# Editing a nanobody against the RpiR-type HTH domain of YbbH

The surface in question is a largely helical patch, with an adjoining loop and the chain's C-terminal end, on the RpiR-type helix-turn-helix domain of YbbH, an uncharacterized transcriptional regulator from Bacillus subtilis. It mixes charged side chains with small and medium-sized hydrophobic ones. All structures and binding effects here are computed predictions, not experimental findings.

Target sequence: TGGLAIIQSMKHKLPPSERKLADYILAHPHKAIESTVNEISALANSSDAAVIRLCKSLGLKGFQDLKMRVAGDLAKP

Starting nanobody: QLQLVESGGGLVQAGGSMRLSCAASRNIFYNTMGWHRQAPGKQRELVAKILFGGPYYADSVKGRFTISRDNTKNTVYLQMNSLKVEDTAVYYCAARDIFTGAYYWGQGTQVTVSS

In silico complex, binder last:
């Protein structure tokens, strides 16, 4: 299952700060994967801690794991 | 350390075409790849960048320039059509690691567009 699909399926269960990040990633996946933790938290009006919690909520190993999965989605034809 | 080497620059007449290449010393799959340029007396500006499926272009080159990448050859290209004198600059290949945000730059290749 791809990273965007995981985010979409879990979005409704997320707390507000994590949902802001999820919404941003779904809307701007290319920008999201080229962003550091600090950059994406600022872009999504959230926090660095919320990025960490989002990855945990999604069952992922961390932001690098999330990026890798989303990158895989974007590389598909 | 990622090394980038540009090639393909030179002299071209206005209205002409030129293709730049950027060879990377290792895999560029997890890098945003881009081209920047610097004309004499001006700041370096982004021309085009590409990550996976989505290119971005500066307004000044939209419709004239095309960026592409070949990950199997670790190479990025910039196809420049309908060249103008104002496109004259040193063109730099750039890579930004998507995990660390680290930037890597090539040495540049001169593009001169004559009227």
């Amino acid at each position: 299952t791809g990273g965007l699909a995981i985010i979409q399926s879990m979005k409704h269960k997320l707390p507000p700060s994590e949902r802001k990040l999820a919404d941003y990633i779904l809307a701007h996946p290319h920008k999201a994967i080229e962003s550091t933790v600090n950059e994406i938290s600022a872009l999504a009006n959230s926090s660095d801690a919320a990025v960490i919690r989002l990855c945990k909520s999604l069952g992922l190993k961390g932001f690098q794991d999330l990026k890798m999965r989303v990158a895989g989605d974007l590389a598909k034809p | 350390q990622l090394q980038l080497v540009e090639s393909g620059g030179g002299l071209v007449q206005a209205g002409g075409s030129m293709r730049l290449s950027c060879a990377a010393s290792r895999n560029i799959f997890y890098n945003t790849m881009g081209w920047h340029r610097q004309a004499p007396g001006k700041q370096r500006e982004l021309v085009a960048k590409i990550l996976f499926g989505g290119p971005y272009y500066a307004d000044s080159v939209k419709g004239r320039f095309t960026i592409s990448r070949d990950n199997t050859k670790n190479t990025v290209y910039l196809q420049m059509n309908s060249l103008k004198v104002e496109d004259t600059a040193v063109y730099y290949c750039a890579a930004r690691d998507i995990f660390t945000g680290a930037y890597y730059w090539g040495q540049g290749t001169q593009v001169t567009v004559s009227s």

Numbering runs sequentially along each chain and follows no antibody scheme.

## p.Phe29Tyr, p.Tyr30Phe and p.Ile98Leu

The first mutant swaps two neighboring aromatics in the binder's CDR1 and moves a side-chain branch in CDR3. The starting design has no reliable placement on the target, so the old residues have no assignable contacts. Think of the trio as a predicted downgrade to binding. The mutant's placement is also uncertain, leaving no structural explanation, and we keep the starting design.

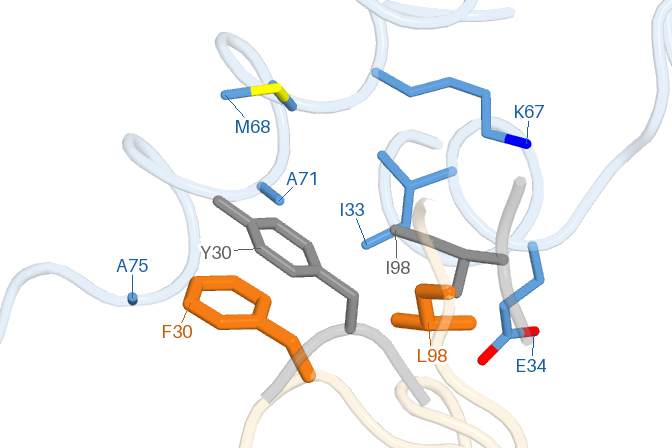
Close-up of p.Ile98Leu and p.Tyr30Phe, with old side chains gray, new ones orange, and target residues, including Ile33, Glu34 and Met68, blue. Each close-up shows one of several predicted models, with close polar atoms joined by dashes; the text goes by what most predictions agree on, which may be fewer bonds.

## p.Phe29Lys

Binder Phe29, still without defined partners, trades its ring for a flexible, positively charged chain. The edit leaves the nanobody a weaker binder in the prediction. No trustworthy pose emerges to tell us why.

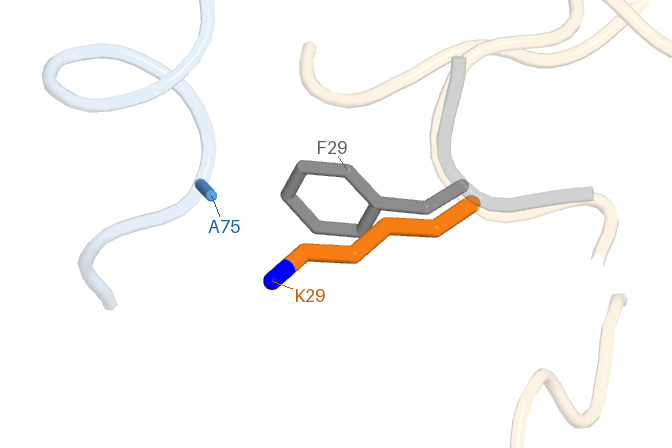
Close-up of p.Phe29Lys beside target Ala75.

## p.Gly54Ser

In CDR2, Gly54, whose contacts are likewise unknown, gains a small hydroxyl-bearing side chain. With this edit, modelled binding to the target rises. The nanobody now has a credible pose, in which Ser54 hydrogen-bonds to target His30 and rests against it. That contact may anchor the loop, and replacing glycine may also restrict its backbone. This becomes the best design so far.

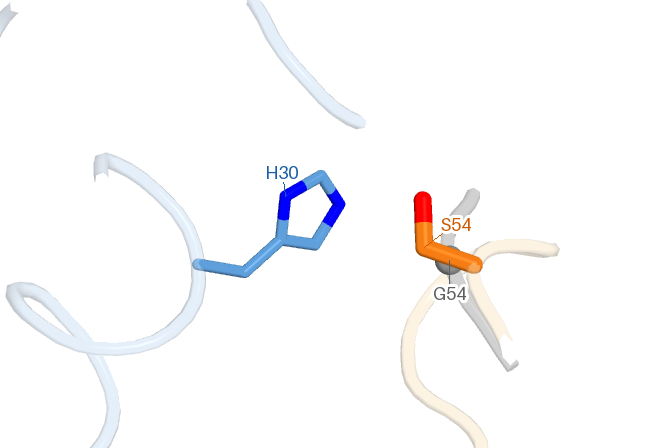
Close-up of p.Gly54Ser with target His30.

## p.Leu51Asn

Binder Leu51 in CDR2 lies against target His30, Ile33 and Glu34; asparagine is similar in size but polar. Think of this edit as a large downgrade to predicted binding. The pose becomes uncertain, plausibly because an amide is costly to bury against target Ile33. Leucine stays.

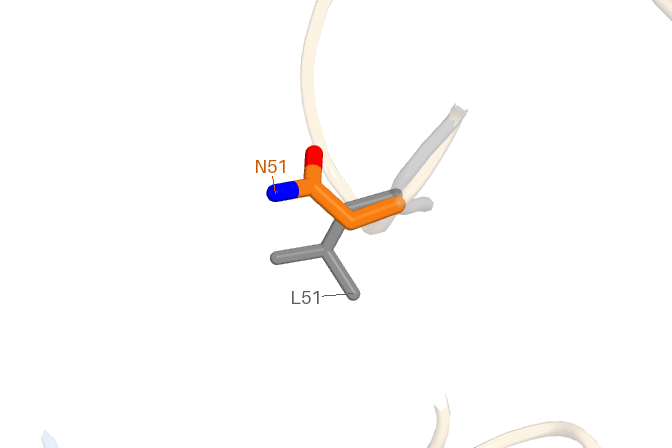
Close-up of p.Leu51Asn, with the old binder overlaid on the new pose and no target residue near enough to draw.

## p.Tyr56Glu

Binder Tyr56, a CDR2 residue with no persistent target contact, becomes an acid. The edit leaves the nanobody a slightly stronger binder, as computed. Glu56 finds no steady partner either, so contacts do not explain the small gain. We carry it forward alongside Ser54.

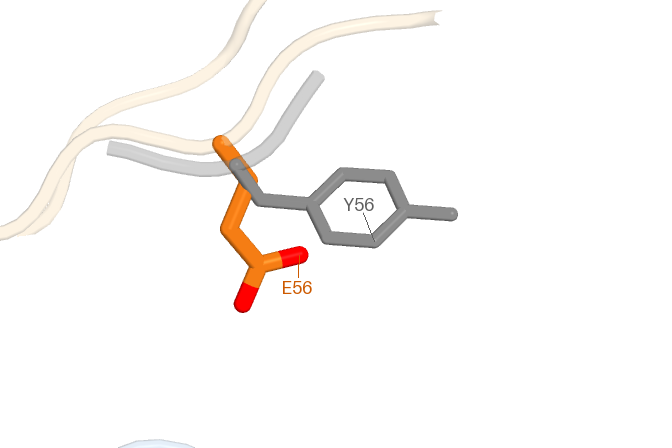
Close-up of p.Tyr56Glu, with no target residue within drawing distance.

## p.Gly53Arg, p.Gly101Asn and p.Tyr103Asp

This mutant changes Gly53 in CDR2 and Gly101 and Tyr103 in CDR3, none of which consistently touches the target. With all three in place, predicted binding rises.

Binder Arg53 hydrogen-bonds to the backbone of target Ala75 and Lys76 and leans on Pro77. Binder Asn101 hydrogen-bonds to target Lys67 and the Glu34 backbone, and sits against Thr36. Binder Asp103 makes no lasting contact, while Leu51 loses touch with target Glu34. Arginine suits exposed backbone carbonyls, and asparagine can both donate and accept hydrogen bonds, so the new polar links may explain the gain, though no edit is tested alone. All three join the best design so far.

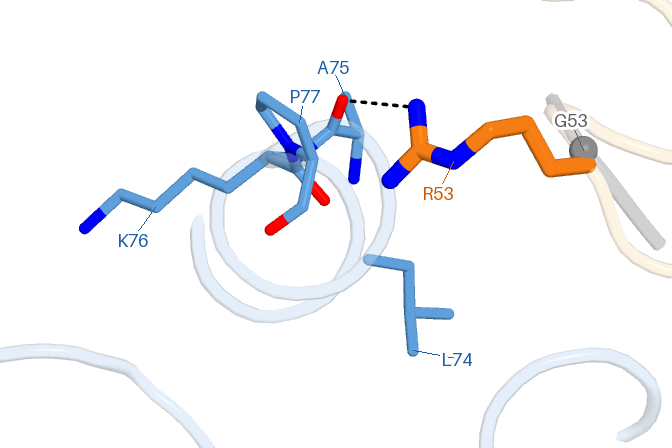
Close-up of p.Gly53Arg with target Leu74, Ala75, Lys76 and Pro77.

## p.Phe99Val

Binder Phe99 in CDR3 packs against target Lys67 and Met68, and its backbone hydrogen-bonds to target Gln64. Think of shrinking it to valine as a major downgrade to modelled binding. The nanobody no longer docks convincingly. A short, branched side chain probably cannot cover the methionine and the lysine's aliphatic stem as the ring does.

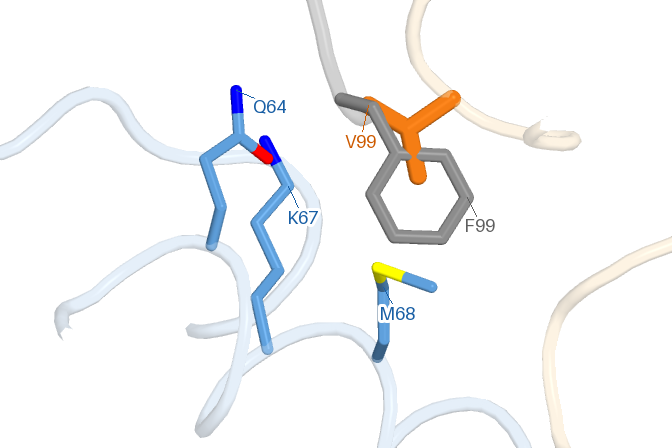
Close-up of p.Phe99Val with target Gln64, Lys67 and Met68.

## p.Phe52Tyr, p.Arg53Ile and p.Phe99Gln

In CDR2, Phe52 covers target Ala71, Leu74 and Ala75, and Arg53 holds the target's C-terminal backbone; in CDR3, Phe99 lies on target Lys67 and Met68. Editing all three leaves the nanobody a far weaker binder by prediction, with no dependable pose. Two hydrophobic contacts acquire polar groups and arginine's side-chain donors disappear. Any of these could hurt, and we cannot apportion the loss.

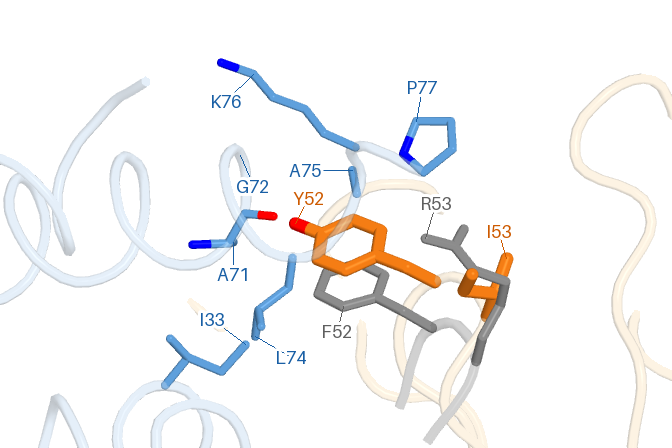
Close-up of p.Phe52Tyr and p.Arg53Ile with target residues including Ile33, Ala71, Leu74, Ala75 and Pro77.

## p.Ile98Trp

Binder Ile98 in CDR3 nestles against target Ile33 and Glu34, with a hydrogen bond from its backbone to target Lys67. With tryptophan there, computed binding drops sharply.

Trp98 keeps those contacts and reaches target Ala71, and binder Tyr30 now touches target Met68. However, binder Arg53 loses its hydrogen bond to the target Ala75 backbone, and binder Asn101 loses its bond to target Lys67. The bulky indole may shift the surrounding loops, adding packing at the expense of polar links.

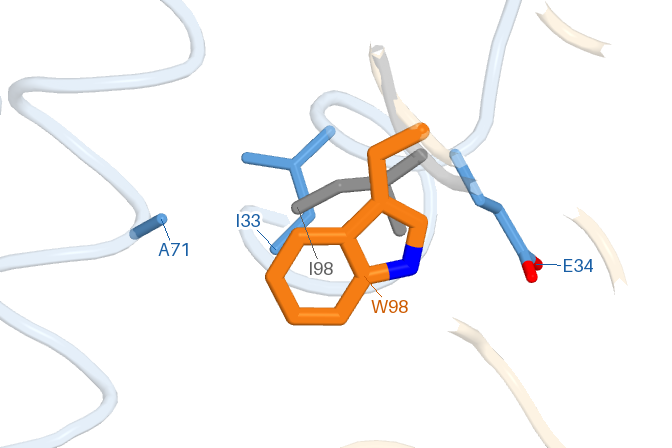
Close-up of p.Ile98Trp with target Ile33, Glu34 and Ala71.

## p.Arg53Trp, p.Arg96Lys and p.Phe99Leu

Binder Arg96 in CDR3 forms a salt bridge with target Glu39 and hydrogen-bonds to the Glu34 backbone. It changes together with Arg53, on the target's C-terminal end, and Phe99, on target Lys67 and Met68. Think of the set as a downgrade to expected binding.

Trp53 retains the backbone hydrogen bonds and spreads across target Ala75 to Pro77. Lys96 only grazes target Glu34, and Leu99 keeps target Gln64 and Met68 but loses Lys67. Elsewhere, binder Tyr30 gains packing with target Met68, as do binder Thr32 and Leu51 with target Glu34. The CDR3 losses may outweigh these additions, but the edits' effects cannot be separated.

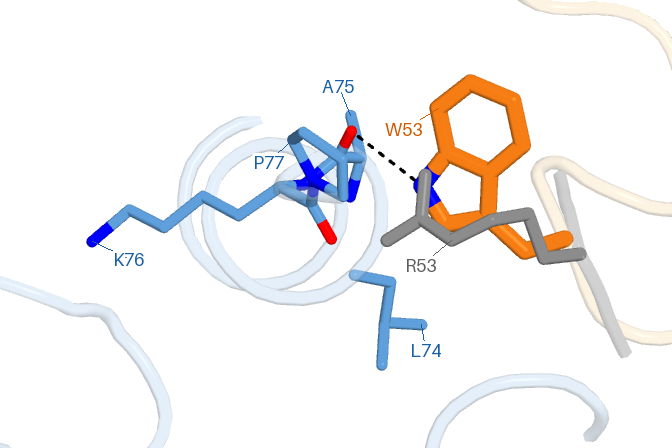
Close-up of p.Arg53Trp with target Leu74 through Pro77.

## p.Phe29Tyr

In the best design so far, CDR1's Phe29 rests on target Ala75. Adding a hydroxyl leaves the nanobody a slightly weaker binder in the model. Tyr29 keeps that contact, and binder Thr32 gains packing against target Glu34, so the contacts offer no clear reason for the slip. Phenylalanine stays.

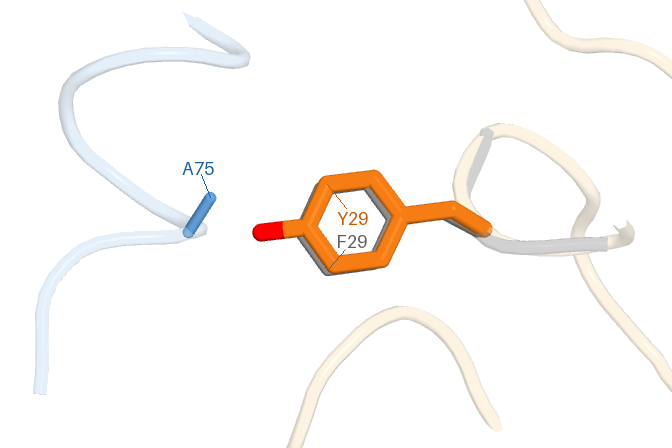
Close-up of p.Phe29Tyr beside target Ala75.

## p.Ile98Leu

Binder Ile98, which touches target Ile33 and Glu34 and bonds through its backbone to Lys67, now becomes leucine with no accompanying edits. Predicted binding drops. Leu98 has the same partners, and binder Thr32 adds packing on target Glu34, so no missing contact explains it. Taken with tryptophan, this suggests that the site prefers isoleucine's compact, beta-branched shape.

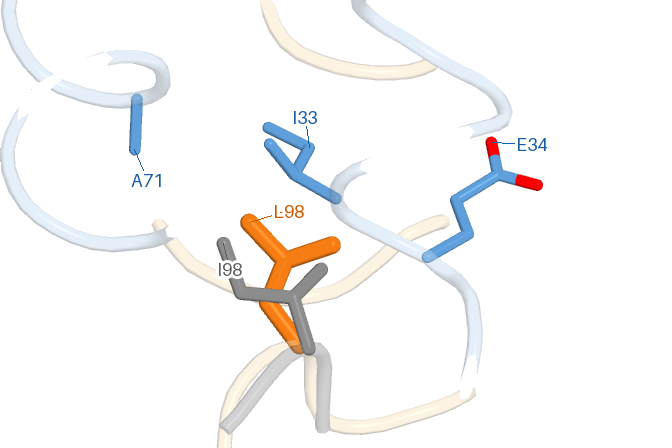
Close-up of p.Ile98Leu with target Ile33, Glu34 and Ala71.

## p.Leu51Tyr

Binder Leu51, now lying against target His30 and Ile33, becomes a larger aromatic. Think of this as a steep downgrade to computed binding. The placement turns unreliable, as it does with asparagine. One replacement is polar and the other bulky, so the position probably needs both leucine's hydrophobicity and its moderate size.

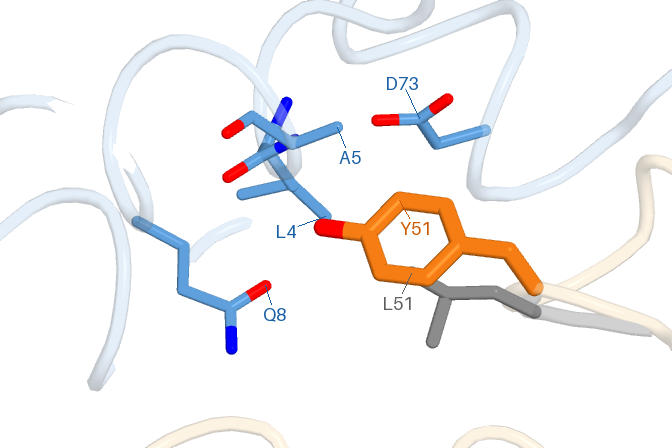
Close-up of p.Leu51Tyr, with the old binder overlaid on the new pose and target Leu4, Ala5, Gln8 and Asp73 drawn.

## p.Thr32Asn

Binder Thr32 in CDR1 hydrogen-bonds to target Glu34. Asparagine leaves the nanobody about as good a binder, by prediction. Asn32 preserves the bond, and binder Arg53 adds packing against target Lys76. Either small donor seems to satisfy the glutamate, and the best design so far keeps threonine.

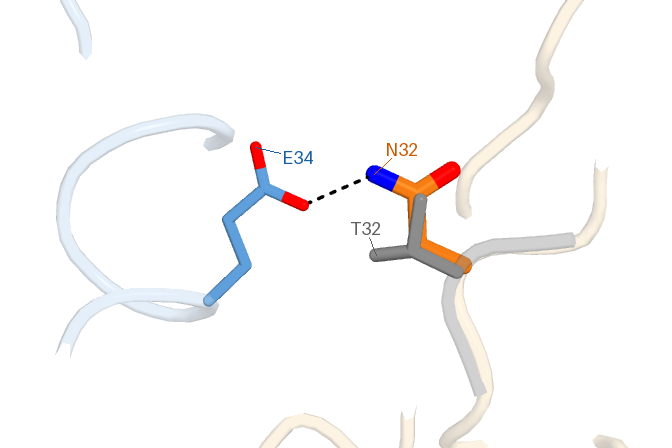
Close-up of p.Thr32Asn with target Glu34.

## p.Ser54Gly

Binder Ser54, which at this stage touches target His30 without the earlier hydrogen bond, reverts to glycine. Modelled binding falls steeply, and the pose becomes uncertain despite the other retained edits. Serine's value therefore probably lies in packing or in restraining CDR2, more than in that hydrogen bond.

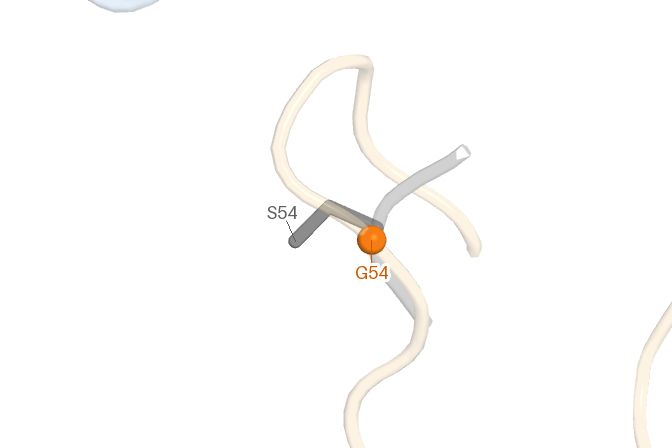
Close-up of p.Ser54Gly, with the old binder overlaid on the new pose and no target residue close enough to show.

## The resulting design and what the target wants

The best design overall carries p.Gly53Arg, p.Gly54Ser, p.Tyr56Glu, p.Gly101Asn and p.Tyr103Asp. It is predicted to bind far better than the start, with moderate confidence in the interface.

Final sequence: QLQLVESGGGLVQAGGSMRLSCAASRNIFYNTMGWHRQAPGKQRELVAKILFRSPEYADSVKGRFTISRDNTKNTVYLQMNSLKVEDTAVYYCAARDIFTNADYWGQGTQVTVSS

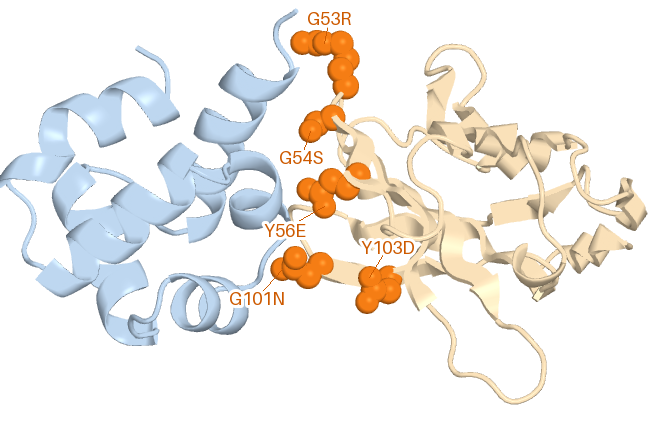
The whole final complex, with the target pale blue, the binder pale orange, and side chains that differ from the start as orange spheres.

The predictions favor a closely fitted hydrophobic center: binder Leu51 and Ile98 around target Ile33, and the Phe99 ring over target Lys67 and Met68. They strongly favor serine over glycine at binder position 54, beside target His30. Binder Phe52 and Phe29 cover the patch around target Ala75, though Phe52 is never changed alone.

Around that center, the favored design supplies polar partners: Arg53 for the target's C-terminal backbone, Arg96 for target Glu39, and Asn101 for target Lys67 and the Glu34 backbone, each tested only in combined edits. Target Glu34 also accepts a small donor at binder position 32, either threonine or asparagine, and forms a salt bridge with binder Lys49, an untested residue that sits near the like charge of target Lys31.

The predictions argue against a polar or bulky residue at binder position 51, enlarging or rebranching position 98, shrinking position 99, and restoring glycine at 54. On this surface, they favor side chains that fit over those that merely add contacts.